Recognition of a helical surface on a RusA nuclease by a nanobody

An exposed helix poses a mixed chemical problem: leucines lie beside glutamines, histidines and lysines, and a binder must cover the nonpolar surface without stranding the polar groups. Here that surface belongs to a RusA family crossover junction endodeoxyribonuclease from Bacillales, and the binder is a nanobody of 119 residues. Nothing here is measured; structures and binding effects alike are computational predictions.

Target sequence: MHKLFIPIVPMGAVRTTQKQKFVDERAKRYFTYKQHIALLAKQHIKMPSANPILADITFYMPIPNSWSQKKKERYNGAIHKSKPDIDNLIKGLFDSLNKIAWKDDNQVYEVHSKKIYSFNPGIGVEIWESEEEY

Starting nanobody: QVQLQESGGGLVQAGGSLRLSCAASGYTDSIGVMAWYRQAPGKEREFVAAIFTGVGTLYADSVKGRFTISRDNAKNTVYLQMNSLKPEDTAVYYCAAIKYGGDTRPDYWGQGTQVTVSS

Computed backbone of the complex, before any changes:
């Protein structure tokens, strides 16, 4: 089991053509985001798992700076109902952890995920390995 | 196609401070990550700090709170401010660069600069 907190504002996956990834600023940010997560994960995970994986994920989304302090405090820990879409957030995380936490995304058999507001933006992820039976 | 040159190393007393610089030249538009690594005698090269364009920074646990990585975009230079230095920080410090879309292994390395922290 690995338990990580990734102190990076969660970003949804960006789909680009091969040519666009070199000139599109949003694509560059997404590639850098993935490299950031991957390098952080490699400090704690020494080898990719070959086992079946359960992933438990919390996306801690930033509270808008424009909100009043009273609203900010009320929304800390509350359900986040805005973009980015949680499926895109999961894809971005999985693209980043592939070949780091596991050898292939197909090893992930179960995902639990939620998206909430937080004063401390980031990604909480717990990775549980299941032993294979032979 | 990218050249990295470190400077600012030297001898310093424990508890002291030192600032390393890494000047990047060549095709730097391809670089998404600038990082510092270090290698003590007889040990493997280890990660110290990284700065991710448009995203943020990352520190090894052993230096967090003592070291700060920063970038001067106008000079195309990355810095490592090292405070509260300990003898254990003695190493050759390498600047490294990683291309967009690559893995986490550095694509380019500097030649290294020696940092020696005496008791």
């Amino acid at each position: 089991m690995h338990k990580l907190f990734i102190p990076i504002v969660p970003m949804g996956a960006v789909r680009t053509t091969q040519k666009q990834k070199f000139v599109d600023e949003r694509a560059k940010r997404y590639f850098t985001y993935k490299q950031h997560i991957a390098l952080l994960a490699k400090q704690h995970i020494k080898m990719p798992s070959a086992n079946p994986i359960l992933a438990d994920i919390t996306f801690y989304m930033p509270i808008p700076n424009s909100w009043s302090q009273k609203k900010k405090e009320r929304y800390n820990g509350a359900i986040h109902k805005s973009k980015p879409d949680i499926d895109n957030l999961i894809k971005g995380l999985f693209d980043s952890l592939n070949k780091i936490a596991w050898k292939d995304d197909n090893q992930v058999y179960e995902v639990h995920s939620k998206k909430i507001y937080s004063f401390n933006p980031g990604i909480g992820v717990e990775i549980w390995e299941s032993e294979e039976e032979y | 196609q990218v050249q990295l040159q470190e400077s600012g190393g030297g001898l310093v007393q424990a508890g002291g401070s030192l600032r390393l610089s890494c000047a990047a030249s060549g095709y730097t538009d391809s670089i998404g990550v600038m990082a510092w690594y270090r290698q003590a005698p007889g040990k493997e090269r280890e990660f110290v700090a990284a700065i991710f364009t448009g995203v943020g920074t990352l520190y090894a646990d052993s230096v967090k709170g003592r070291f700060t990585i920063s970038r001067d975009n106008a000079k195309n230079t990355v810095y490592l401010q090292m405070n509260s230095l300990k003898p254990e920080d003695t190493a050759v410090y390498y600047c490294a660069a990683i291309k967009y879309g690559g893995d986490t292994r550095p694509d380019y390395w500097g030649q290294g600069t020696q940092v020696t922290v005496s008791s």

Numbering is sequential along each chain and follows no antibody scheme. In the starting model, the binder's CDR2 loop covers the target from Arg29 to Leu40, while CDR3 reaches from Lys28 to Lys42 and hydrogen-bonds through its backbone to target Gln35. Each candidate is built on and compared with the current lead, initially this design.

1. The binder is changed by leucine 58 to tryptophan and tyrosine 100 to valine. What follows for predicted binding is a large impairment. In the current lead, Leu58 of CDR2 rests against target His36, Leu39 and Leu40, and Tyr100 of CDR3 lies along target Lys28. The candidate cannot be placed reliably on the target. An indole may crowd the first site, or valine may fall short of the second.

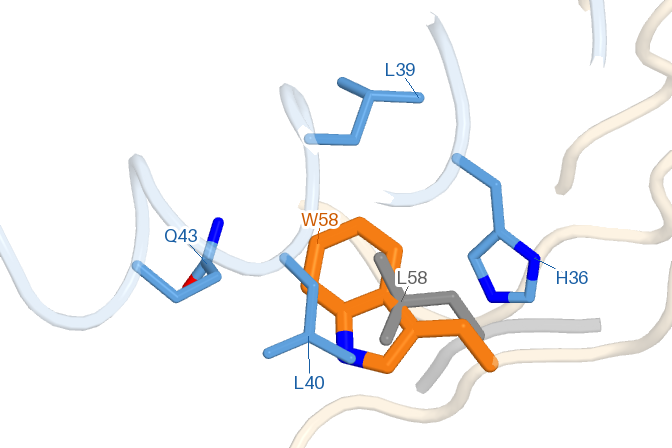
Leucine 58 to tryptophan, with the old side chain gray, the new one orange, and target His36, Leu39, Leu40 and Gln43 blue. Only one of the repeated predictions is pictured each time, with dashes for its possible hydrogen bonds; only those that persist from model to model count as bonds in the text.

2. What phenylalanine 52 to tryptophan with tyrosine 59 to serine produces is much weaker predicted binding. Both sit in CDR2, where Phe52 covers target Thr32, Gln35, His36 and Leu39, and Tyr59 only grazes Gln43. No dependable model of the complex emerges. The central position makes an oversized ring at 52 the likelier cause, though the pair is not separated.

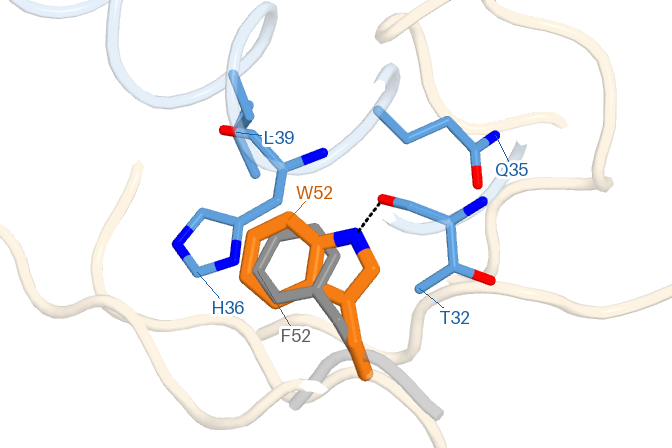
Phenylalanine 52 to tryptophan, beside target Thr32, Gln35, His36 and Leu39.

3. If phenylalanine 52 to leucine and threonine 53 to valine are engineered into this binder, the target is expected to find it a far looser partner. The edits remove the ring lying across the helix and the hydroxyl of a CDR2 neighbor that skims target Thr32. With the new arrangement uncertain, the contacts cannot say which loss matters.

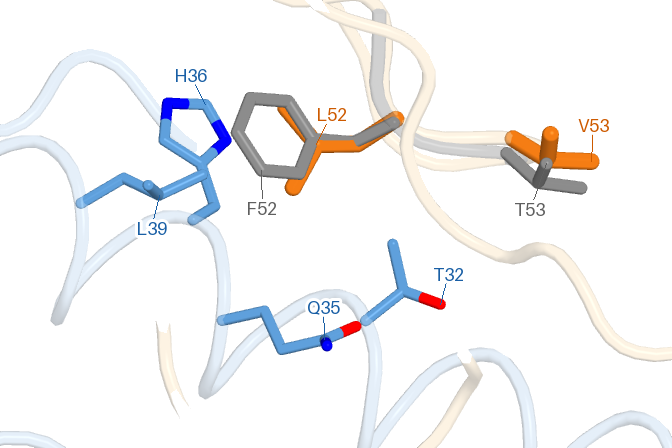
Phenylalanine 52 to leucine and threonine 53 to valine, with target Thr32, Gln35, His36 and Leu39.

4. Should the binder carry phenylalanine 52 to leucine and leucine 58 to threonine, its computed affinity falls steeply. Both original side chains lean on target His36 and Leu39. Shrinking them together plausibly uncovers this shared patch, although the candidate yields no trustworthy geometry to confirm it.

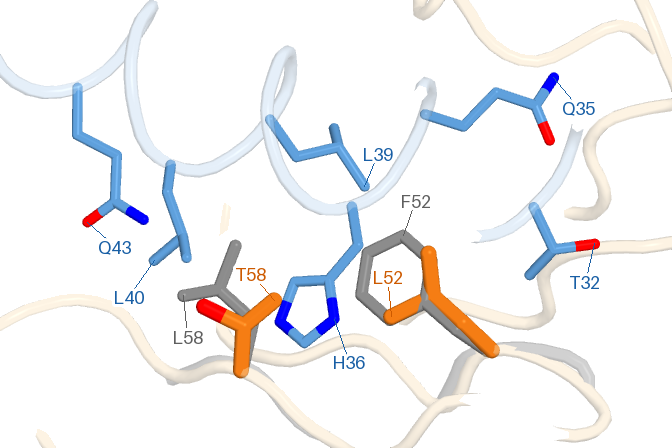
Phenylalanine 52 to leucine and leucine 58 to threonine, near target Gln35, His36, Leu39 and Leu40.

5. The short version for tyrosine 100 to methionine with aspartate 103 to arginine: worse predicted binding. In CDR3, the ring against target Lys28 is removed, and the charge is reversed on a residue whose backbone bonds to target Gln35. The new contacts are unresolved, but added positive charge may suit this lysine-bearing surface poorly.

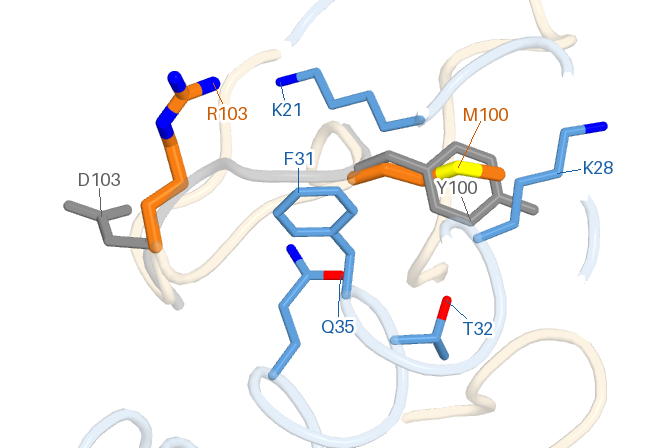
Tyrosine 100 to methionine and aspartate 103 to arginine, with target Lys21, Lys28, Phe31, Thr32 and Gln35.

6. For the binder carrying phenylalanine 52 to threonine and tyrosine 100 to asparagine, modelled association is strongly disfavored relative to the current lead. Each loop gives up an aromatic contact, CDR2 around target His36 and CDR3 at target Lys28, and no convincing binding mode remains. Small polar side chains presumably bury too little surface to compensate.

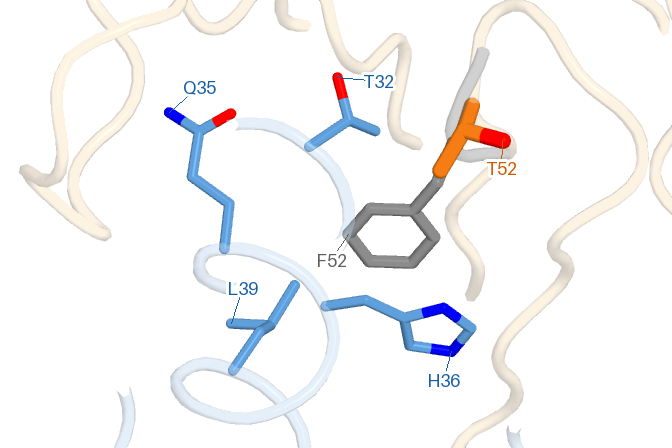
Phenylalanine 52 to threonine, laid onto the earlier design's pose, with target Thr32, Gln35, His36 and Leu39.

7. The binder is changed by aspartate 103 to glycine and arginine 105 to aspartate. Predicted binding is enhanced. Gly103 keeps the CDR3 backbone hydrogen bond to target Gln35, which needs no side chain. Arg105 has no stable partner on the target, whereas Asp105 forms a salt bridge with target Lys42. Charge complementarity is a natural explanation, though glycine may also relax the loop. Both edits pass into the current lead.

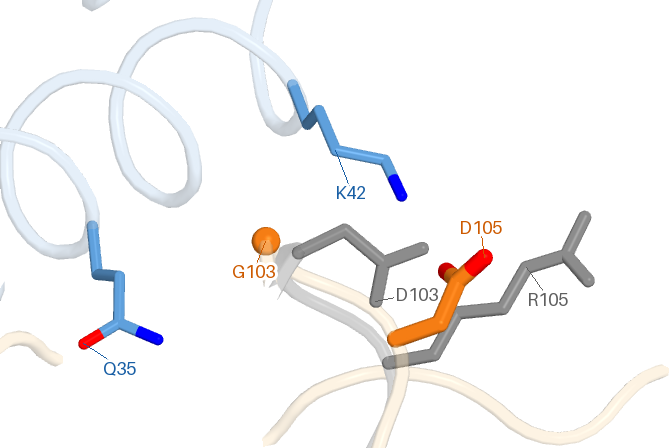
Aspartate 103 to glycine and arginine 105 to aspartate, with target Gln35 and Lys42.

8. What phenylalanine 52 to serine with valine 55 to lysine produces is far weaker computed binding. In the current lead, Phe52 contacts target Gln35, His36 and Leu39, and its CDR2 neighbor Val55 meets Thr32 and His36. The candidate has no well-defined placement. Serine offers little nonpolar surface, and a lysine may be costly to shield from water here.

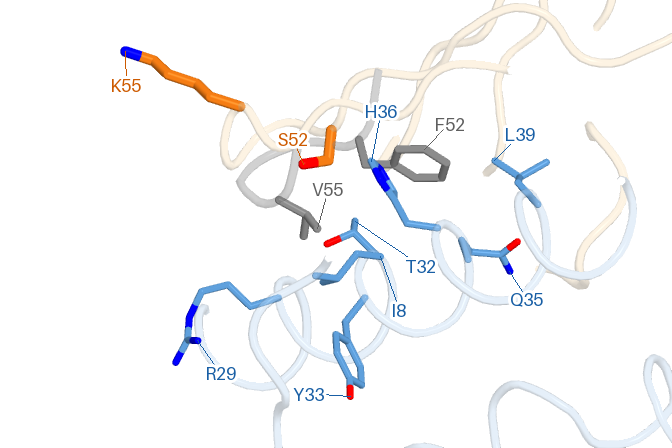
Phenylalanine 52 to serine and valine 55 to lysine, near target Arg29, Thr32, Gln35, His36 and Leu39.

9. If phenylalanine 52 to leucine and glycine 101 to serine are introduced, the target is predicted to find the binder a tighter partner. Leu52 keeps target Gln35 and His36 but exchanges Leu39 for Thr32. In CDR3, position 101 moves from brushing target Phe31 and Gln35 to brushing Phe22, a loop residue. Binder Val55 gains target Ile8, while binder Thr57 loses its backbone bond to His36. Leucine is thus tolerated at 52 in this setting, suggesting that the accompanying edits or the earlier CDR3 matter in candidates 3 and 4. Both edits are carried forward.

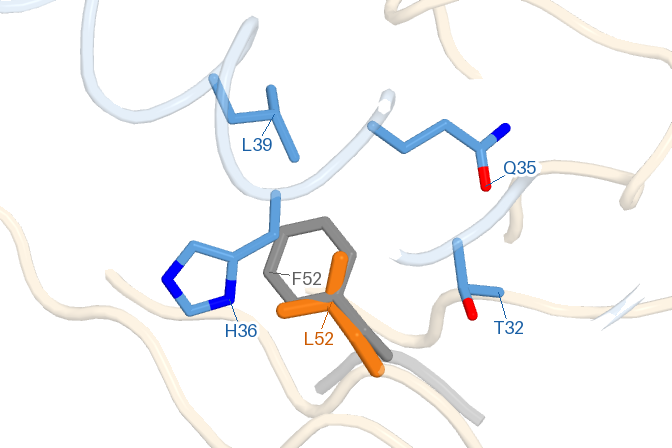
Phenylalanine 52 to leucine, against target Thr32, Gln35, His36 and Leu39.

10. Should the binder carry valine 33 to isoleucine and leucine 58 to threonine, its expected affinity drops sharply. In CDR1, Ile33 meets target Gln35 as valine does. Thr58, however, leaves target Leu39 and Leu40 for His36, and other CDR2 contacts with Thr32, Tyr33 and Gln35 lapse. Lost packing between leucines is the likelier cause, consistent with candidate 4.

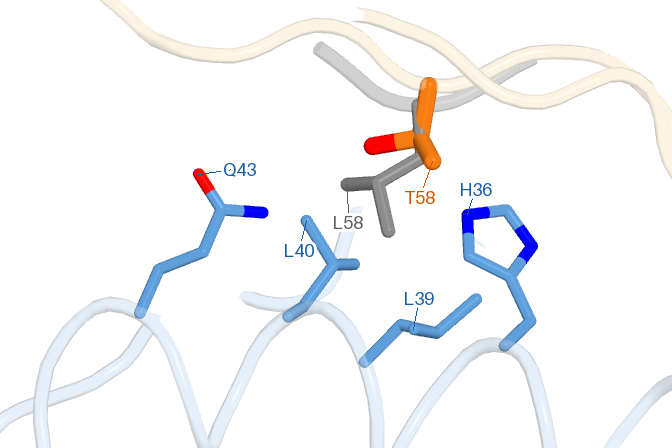
Leucine 58 to threonine, with target His36, Leu39, Leu40 and Gln43.

11. For valine 55 to leucine with serine 101 to tryptophan, the prediction in short is worse binding. Trp101 lies against target Lys21 and Phe22, but Leu55 loses target His36. Binder Thr53 and Tyr100 also lose contacts with target Thr32, and binder Thr104 its packing against Lys42. Extra bulk at the edges may shift the loops away from the helix.

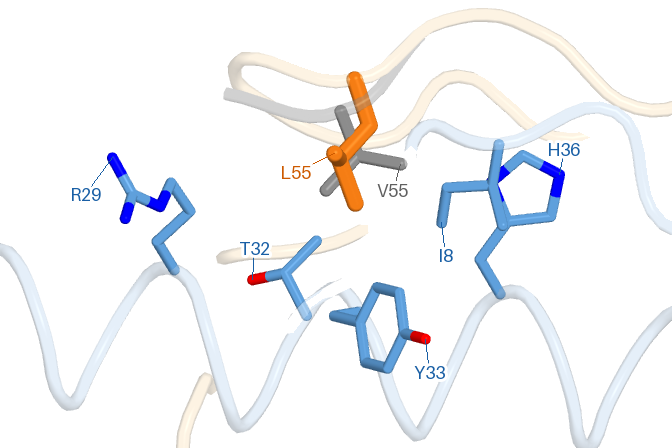
Valine 55 to leucine, among target Ile8, Arg29, Thr32, Tyr33 and His36.

12. For the binder carrying leucine 52 to phenylalanine and glycine 102 to serine, predicted association is favored over the current lead. The ring again reaches target Leu39, giving up Thr32. Ser102 loses glycine's backbone bond to target Gln35 and finds no lasting partner, yet its CDR3 neighbors Tyr100 and Ser101 now settle against target Phe22. These gains appear to outweigh both that bond and the contacts of binder Val55 with Ile8, Thr32 and Tyr33, which also go. Neither edit can be credited alone, and both enter the current lead.

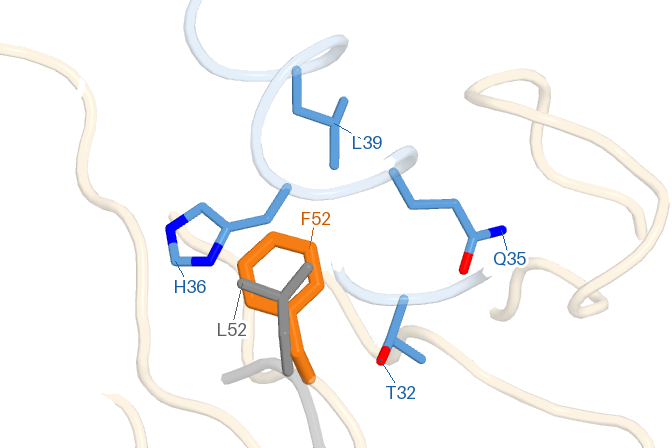
Leucine 52 to phenylalanine, with target Thr32, Gln35, His36 and Leu39.

13. The binder is changed by valine 33 to methionine and alanine 50 to proline. What follows is severe impairment of computed binding. Met33 in CDR1, Pro50 in CDR2 and framework Phe47 all close on target Leu39, while binder Phe52 slips from it toward Thr32. The added contacts may amount to crowding, and proline may distort the backbone leading into CDR2.

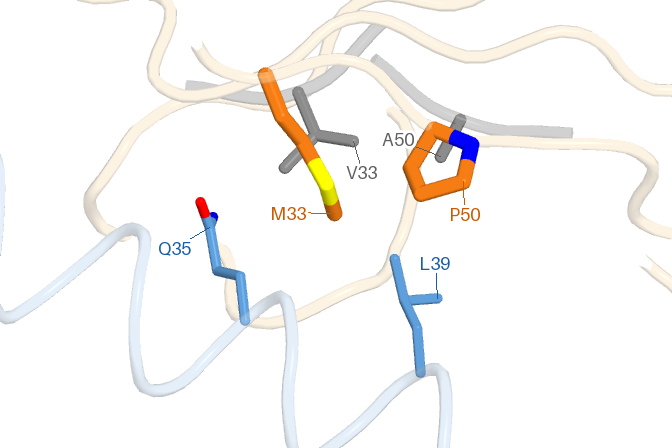
Valine 33 to methionine and alanine 50 to proline, beside target Gln35 and Leu39.

14. What threonine 53 to tyrosine with threonine 57 to proline produces is essentially unaltered predicted binding. Where Thr53 only skims target Thr32, Tyr53 bonds to it through the backbone, lies along Lys28 and hydrogen-bonds to Glu25. Position 57, also in CDR2, stays at the fringe of target His36. The richer contacts do not explain the level outcome, and the current lead stays.

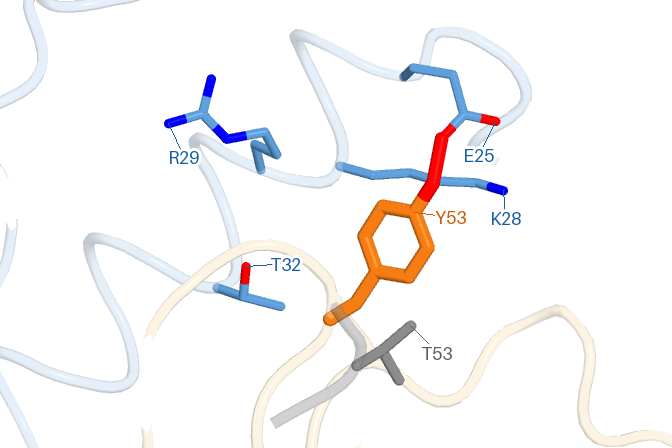
Threonine 53 to tyrosine, with target Glu25, Lys28, Arg29 and Thr32.

15. If serine 101 to aspartate and glycine 103 to isoleucine are built in, the target is expected to find the binder a looser partner. Asp101 still touches target Phe22, but Ile103 loses the backbone bond to target Gln35 and merely grazes it and Ala38. Since both aspartate and glycine at 103 support that bond, a β-branched residue may disturb the loop's shape. A carboxylate against Phe22 could also carry a cost.

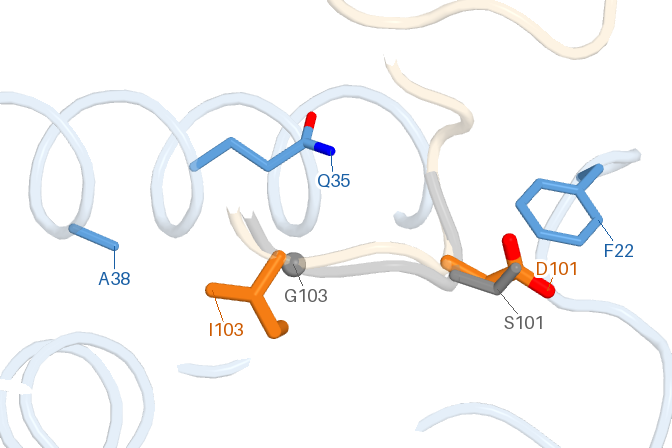
Glycine 103 to isoleucine and serine 101 to aspartate, with target Phe22, Gln35 and Ala38.

16. Should the binder carry phenylalanine 52 to serine and isoleucine 98 to valine, its modelled affinity falls. Ser52 touches and hydrogen-bonds to target His36 but relinquishes Gln35 and Leu39. In CDR3, position 98 remains marginal to target Gln35, while Tyr100 and Ser101 let go of target Phe22. The new bond and renewed contacts from binder Val55 apparently cannot repay the lost packing.

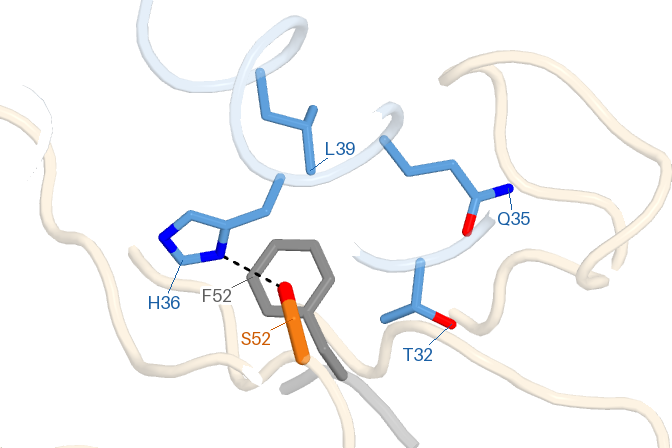
Phenylalanine 52 to serine, with target Thr32, Gln35, His36 and Leu39.

The best design overall is candidate 12, predicted to bind far better than the start. It differs only in CDR3, carrying Ser101, Ser102, Gly103 and Asp105, and its interface is modelled with confidence.

Final sequence: QVQLQESGGGLVQAGGSLRLSCAASGYTDSIGVMAWYRQAPGKEREFVAAIFTGVGTLYADSVKGRFTISRDNAKNTVYLQMNSLKPEDTAVYYCAAIKYSSGTDPDYWGQGTQVTVSS

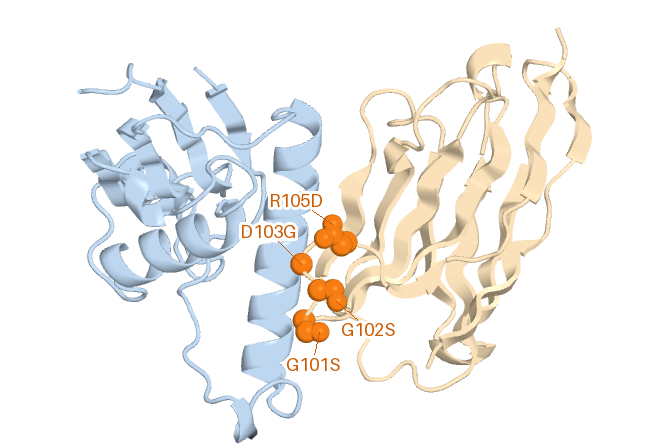
The final complex, with the target pale blue, the binder pale orange and side chains that differ from the start as orange spheres.

The predictions favor a binder that covers the target helix with well-fitted nonpolar side chains: phenylalanine at 52 over Gln35, His36 and Leu39, and leucine at 58 against Leu39 and Leu40. Leucine can serve at 52 in some settings. Binder Val33 and Phe47 flank this patch at target Gln35 and Gln43.

In CDR3, they favor backbone bonds from Lys99 and Gly103 to target Gln35, an aromatic Tyr100 against target Phe22, Lys28, Phe31 and Thr32, and a small neutral residue at 101. Binder Thr104 suits the mixed surface, touching target Ala38 and Leu39 while hydrogen-bonding to Lys42. Aspartate at 105 accompanies a predicted gain, though its salt bridge is not among the final model's main contacts.

They disfavor candidates with tryptophan or small polar residues at 52 or 58, loss of the ring at 100, or added bulk at 33, 50, 55 or 103. Because every edit comes paired with another, these preferences remain inferences. Their common thread is that extra contacts are no substitute for an undisturbed fit at the center of the helix.